How does a binder grip a surface where glycines and alanines offer little side chain to hold, and leucines lie among charged residues? That is the problem posed by this site on the probable polysaccharide deacetylase pdaA from Pseudomonadota.

Here is the target: MLVRLTFDDGPGPSTPDLLDVLRDASCRASFFLLGGNLAAGWEVAVRMAREGHVLGNHTCSHARAGELPQAGLAAEIEATDALIRKVYMDAGLKPPASIPLRLPYGVQPEDPRVRVLEGLGRESLGWTLILDDWHRPQPAPDVLLASIEQHVEKQGRAGQDVLLCLHDGSRHREARPATVETVRRLLVDPHLRTLVRKSGPAGIP

And here is our starting minibinder, 79 residues long: DSLELVIIVLLANLEGEQYTKFIEGLVKYKGDEKKLEKYVASQMEEFISSGSAKEFGYSDKEIKDLEKNLKELQKAAAQ

Co-folded model of the target and the binder:
């Protein structure tokens, strides 16, 4: 059983601290970036790529299902992909053949965004657990970590892997210090750290 | 280079009817890079000159960065 770390809504003010935690633990993660955050967070995104993390697309505006016309969602995905490819190039890397995508708020039954993705040949990556670290105020790190521990135990009993969805930013560029501390504790915990995939991302299943 | 960044800033900040009109412009000029560049540049120029960028909390430094990207896009559109 493996635990994989993914983060939505970055880059943000806490993202550099998060990258320090990941680097110190020799851990690679996937970051689903908001296009709207890339202008201010450009150098942080280049650092993500340089340090071996996977950069994914989280649209531009973080709109809900039904809030954008279909052409608007397609434009957000295409433009954000283009910027992510430039981030990889600025990092001195060849952009990957495909850029993973995660839709904001998860895919819902009869989600009108699915047809847009089908037309683009894309899929949205889900999770096995989404954390409440986007709440205001953020839950304490003990609360977030307890949720992760309970989920890891449940998935372990089912013989299933864990794909965590955490948040290192927001469309309002809010700091996420509880997320950083939660990840730090997870990566030093004697049991949990043994379950985290530490090698560079081989792809996102 | 600057085109995608400017598109992204506008998509992140425009709302409602302004967003829809911007998308209609992107669709209209799809496939004509020079007209698209000119259109997008005009929309960013309005975003800055109208004071909207300041209203959305862009700092003076961030606005200068936007103006730099706008100038690069205007130069590309003129070629």

Every structure and every effect on binding here is computed, not measured. Edits are always made to the binder, on the best version so far, which we will call the working design.

## Design 1: E4 and L5

We begin in the first helix with E4->R and L5->P. E4 lies against target A82 and L83 and forms a salt bridge with K86, while L5 touches target A39 and L83. With the starting design as the baseline, the pair sharply lowers predicted affinity. No reliable bound arrangement emerges. Arginine may repel the lysine, and proline may disrupt the helix.

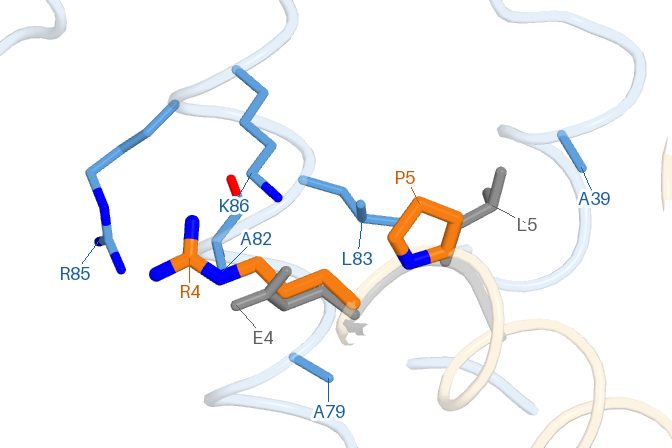
E4->R and L5->P laid onto the earlier pose near target A39, L83 and K86, with old side chains gray, new ones orange and target residues blue. These views use one predicted model apiece and draw its polar contacts as dashes; the text goes by what most predictions agree on, which may be fewer bonds.

## Design 2: I23

In the second helix, I23 rests on target A71 and G72. When I23->Y is modelled, the complex is greatly destabilized. The binder's placement becomes uncertain, perhaps because the ring cannot fit so close to the target's backbone.

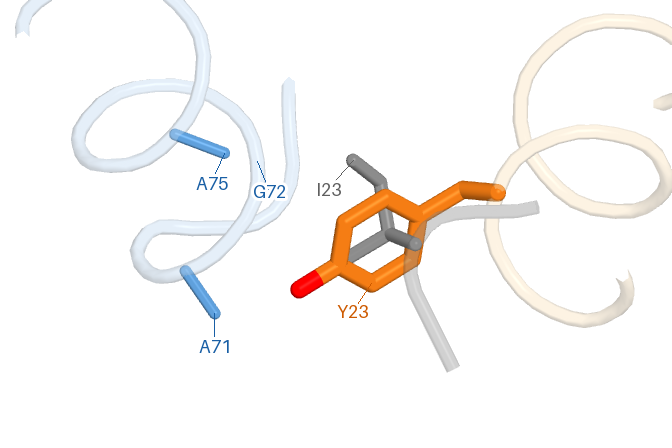
I23->Y beside target A71, G72 and A75.

## Design 3: E4 and Y19

Next come E4->Y and Y19->I. E4 pairs with target K86; Y19, in the second helix, touches target L68 and hydrogen-bonds to E76. In this variant, predicted recognition is poorer. We have no trustworthy structure, but neither new side chain could keep the old polar interaction.

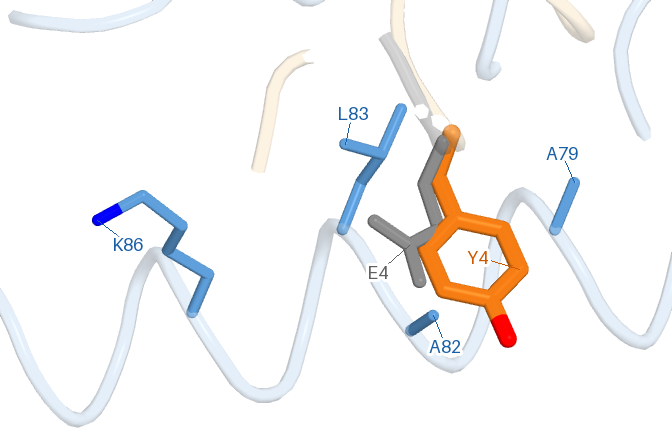
E4->Y beside target A82, L83 and K86.

## Design 4: E4 and I23

E4->M and I23->R replace the partner of target K86 and the residue covering target A71 and G72. This variant is expected to engage far less strongly than the working design. Its contacts are unresolved; either the missing salt bridge or a crowded arginine could be responsible.

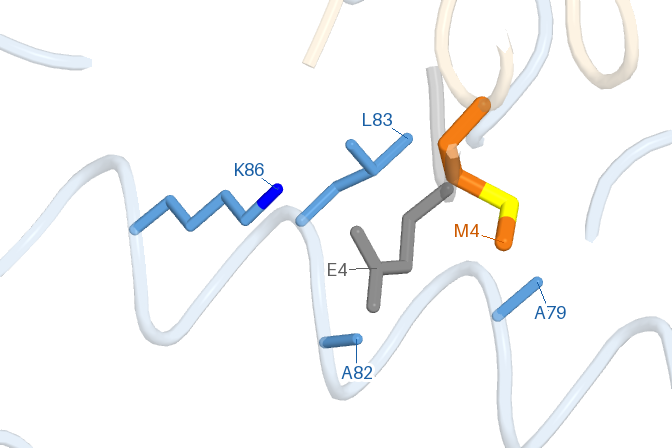
E4->M beside target A82, L83 and K86.

## Design 5: Y19

Y19->F removes just the hydroxyl that bonds to target E76. Against the working design, it greatly lowers computed affinity. The binder finds no convincing position, which suggests that this hydrogen bond helps anchor it.

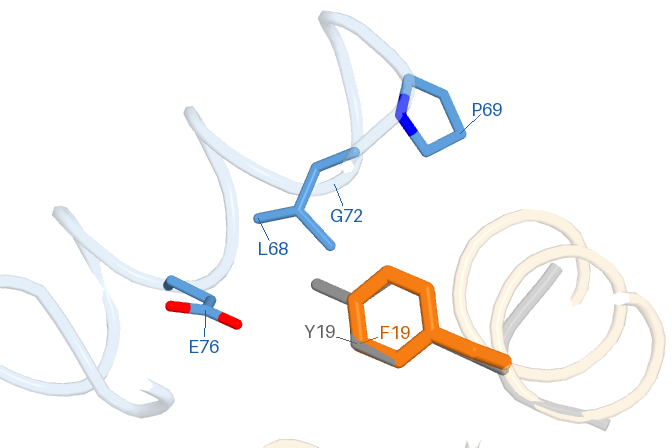
Y19->F beside target L68, P69, G72 and E76.

## Design 6: I23

I23->V trims one carbon from the side chain on target A71 and G72. When it is modelled, the complex is greatly stabilized. Valine keeps both contacts, although binder D1 loses its salt bridge to target K86. The shorter side chain probably lets the helices sit together more comfortably. This becomes the working design.

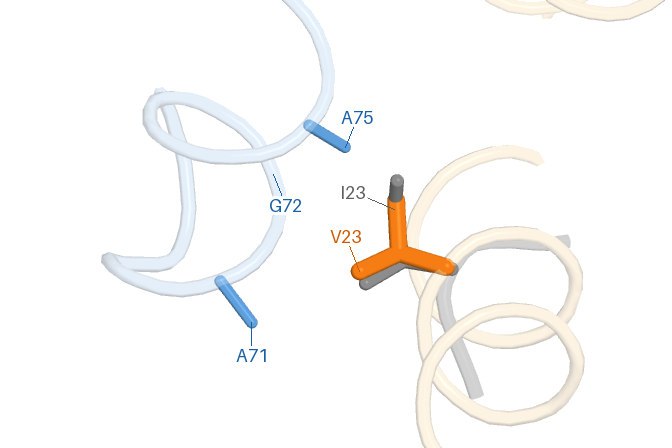
I23->V beside target A71, G72 and A75.

## Design 7: I7 and Y19

Now consider I7->L with Y19->W. I7, in the first helix, grazes target A79, while Y19 now meets target L68, P69, G72 and E76. Predicted recognition is much poorer. No dependable complex forms in the model. Tryptophan may not reproduce tyrosine's hydrogen-bond geometry, though leucine could share the blame.

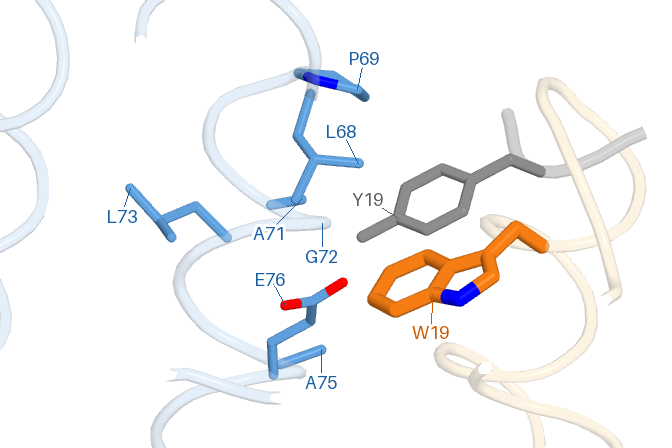
Y19->W beside target L68, P69, G72 and E76.

## Design 8: L5 and K30

L5->N changes a contact with target L83, and K30->E changes a loop lysine paired with target E78. The variant is predicted to engage far more weakly than the working design. Asparagine only brushes L83, and glutamate makes no lasting contact. Lost hydrophobic packing and charge repulsion are both plausible causes.

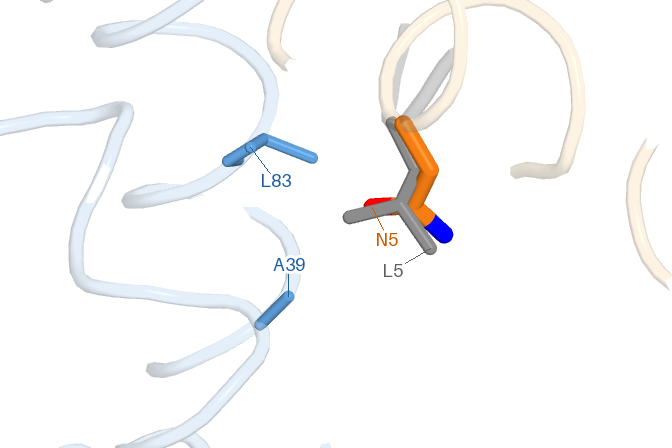
L5->N beside target A39 and L83.

## Design 9: Y19 and K30

Y19->S and K30->H replace the partners of target E76 and E78. Together they drop predicted affinity far below the working design's. The binding geometry is unclear, but serine is probably too short to reach E76, and mostly neutral histidine is a poor substitute in a salt bridge.

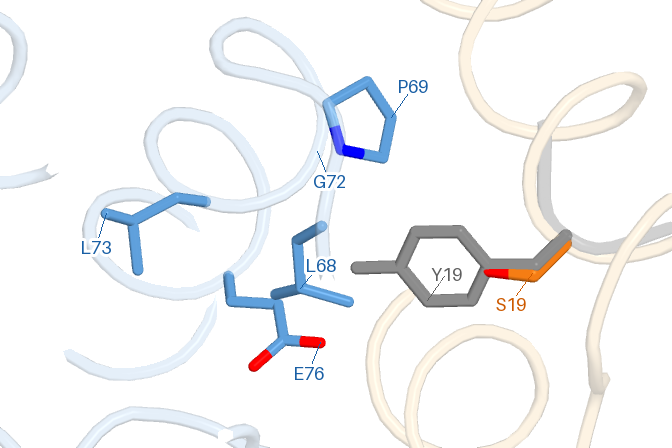
Y19->S laid onto the earlier pose, beside target L68, P69, G72 and E76.

## Design 10: V23

V23->S puts a small polar group where valine meets target A71 and G72. When it is modelled, the complex is destabilized. Serine merely skims those residues and target P69, although binder D1 regains its salt bridge. Being small is apparently not enough without nonpolar contact.

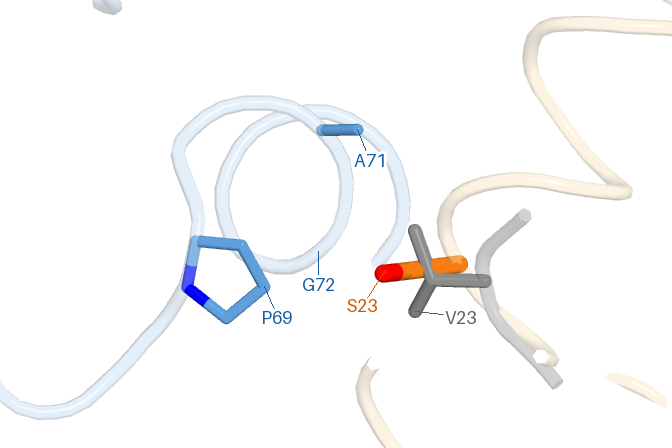
V23->S beside target P69, A71 and G72.

## Design 11: V23

V23->L offers the same target pair, A71 and G72, a longer hydrophobic side chain. In this variant, computed recognition is much poorer. The binder cannot be placed with confidence. Leucine branches farther from the backbone and may hold the helices apart.

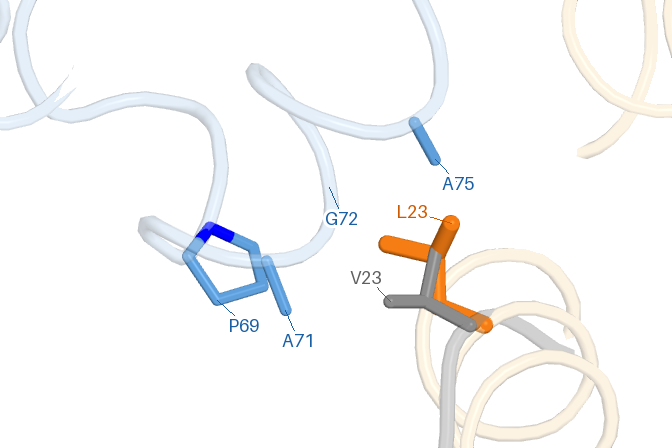
V23->L beside target A71, G72 and A75.

## Design 12: L5 and V23

L5->Y alters the contact with target L83, and V23->T the contact with target A71 and G72. This variant is expected to engage less strongly than the working design. Tyrosine touches target A39 instead, threonine keeps only G72, and binder E4 also leaves L83. Thinner packing on either helix could explain the loss.

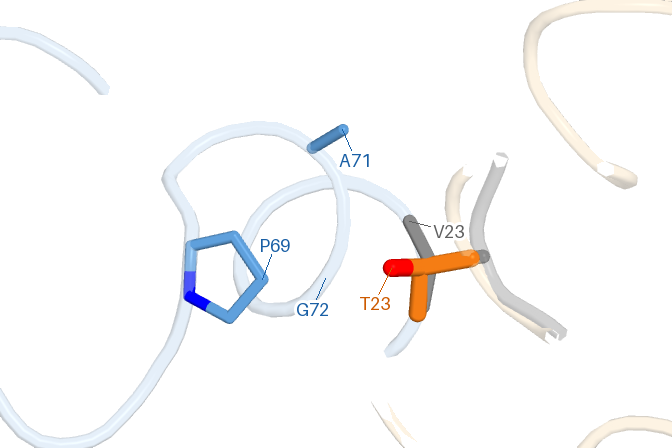
V23->T beside target P69, A71 and G72.

## Design 13: V27

V27->L enlarges a second-helix residue that just reaches target A71. With the working design as the baseline, it sharply lowers predicted affinity. Leucine makes the same glancing contact, and binder D1 recovers its salt bridge, so the contacts do not explain this result.

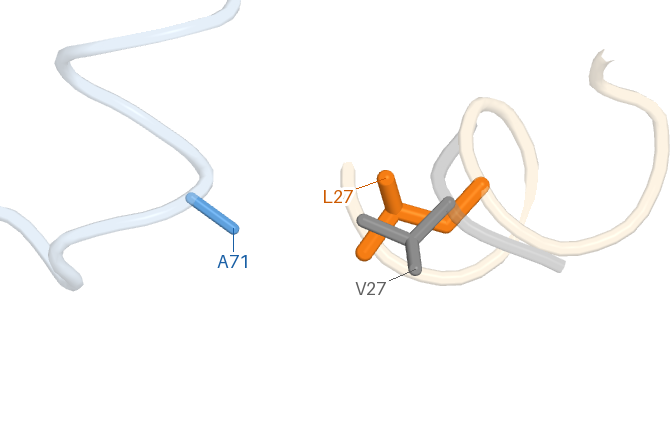
V27->L beside target A71.

## Design 14: D1 and I8

Here we have D1->H and I8->A. Terminal D1 hardly meets target K86, while I8, in the first helix, contacts target G35, C60, A79, T80 and L83. When the pair is modelled, the complex is stabilized.

Histidine lies against target W42 and K86, and alanine keeps only G35. Meanwhile, binder L5 gains target L38 and W42, and binder L11 gains C60. The smaller residue may let the helix settle, or histidine may secure its end; we cannot separate the two. Both edits join V23 in the working design.

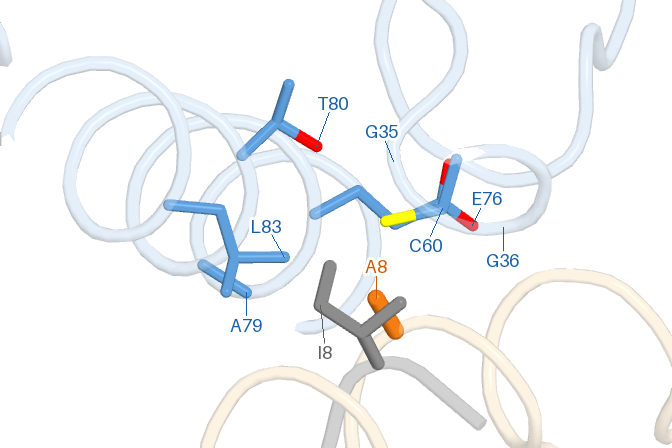
I8->A beside target G35, C60, A79, T80 and L83.

## Design 15: H1 and Y19

H1->M changes the residue on target W42 and K86, while Y19->F changes a tyrosine now hydrogen-bonded to target E76 and the backbone of G72. The variant is predicted to engage far less strongly than the working design. Methionine keeps only W42. Phenylalanine preserves the ring's packing but loses both hydrogen bonds, a likely cause given design 5.

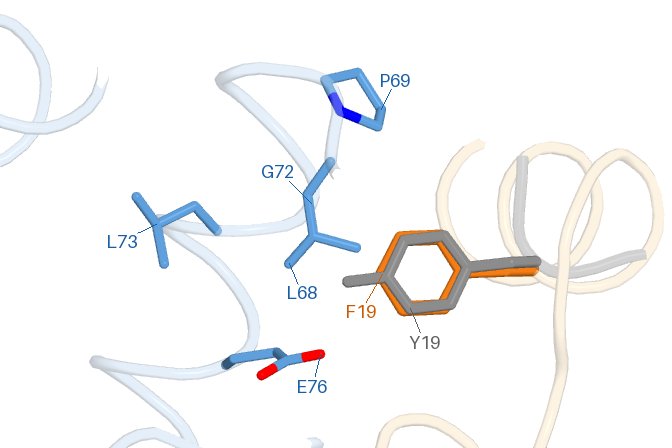
Y19->F beside target L68, P69, G72 and E76.

## Design 16: S52 and F56

In the fourth helix we make S52->Q and F56->Q. S52 has no persistent partner, and F56 lightly touches target H172 and R173. Relative to the working design, the pair raises predicted affinity. Q52 still has no steady partner, Q56 only grazes R173, and binder A12 loses a backbone hydrogen bond to target R171. The contacts leave the gain unexplained. Both edits are carried forward.

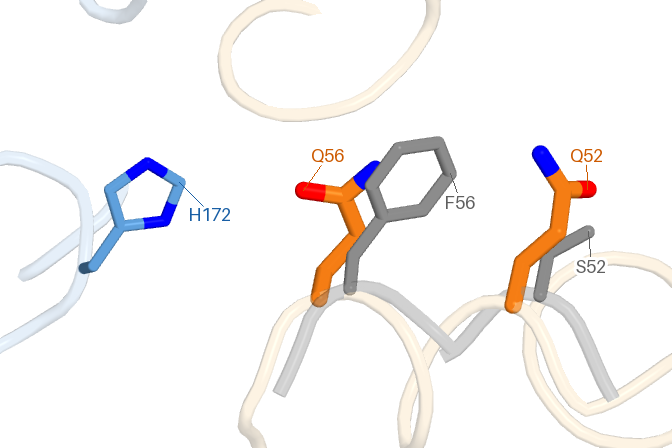
F56->Q and S52->Q with target H172.

## Design 17: L11 and Y58

L11->R changes a first-helix contact with target C60, A75 and E76, and Y58->W changes a loop contact with target R173. When they are modelled, the complex is greatly destabilized. Arginine retains only C60, while tryptophan stays on R173. Binder A12 gains target S61, but A8 loses target G35, and Y19 loses target P69 and its bond to G72. One or both larger residues may shift the whole interface.

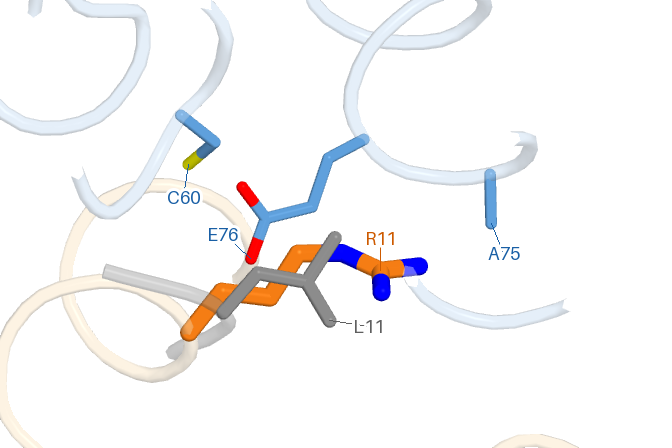
L11->R beside target C60, A75 and E76.

## What this target wants

The best overall is design 16, carrying D1->H, I8->A, I23->V, S52->Q and F56->Q. It is predicted to bind far better than the start, with a confidently modelled interface.

Its sequence is: HSLELVIAVLLANLEGEQYTKFVEGLVKYKGDEKKLEKYVASQMEEFISSGQAKEQGYSDKEIKDLEKNLKELQKAAAQ

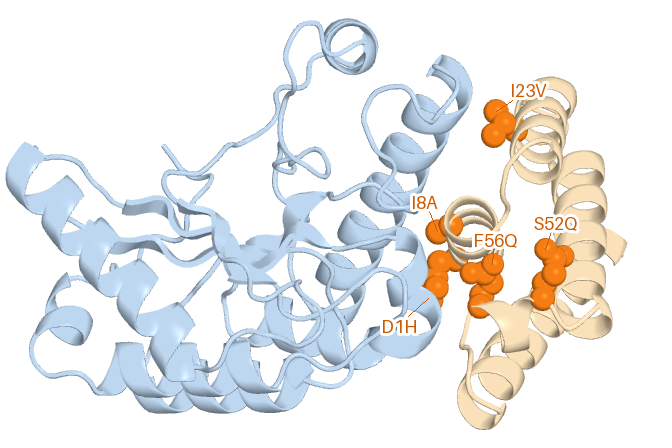
The final complex, with the target pale blue, the binder pale orange and side chains that differ from the start as orange spheres.

On the binder's second helix, the predictions favor tyrosine at 19, with its ring on target L68 and P69 and its hydroxyl bonded to E76 and the G72 backbone. At 23 they favor valine, compact and nonpolar, against target A71 and G72, and valine also fares better than leucine at 27.

On the first helix, where our evidence comes from paired edits, they favor leucines at 5 and 11 around a small alanine at 8, with E4 paired to target K86 and the nearby terminal H1 on target W42. Glutamines at 52 and 56 are favored as a pair. Binder G57, Y58 and E62 engage target R173, though none is tested alone.

The predictions argue against removing the Y19 hydroxyl and against making position 23 larger or polar. More tentatively, they discourage reversing the charges at 4 and 30 or putting proline in the first helix.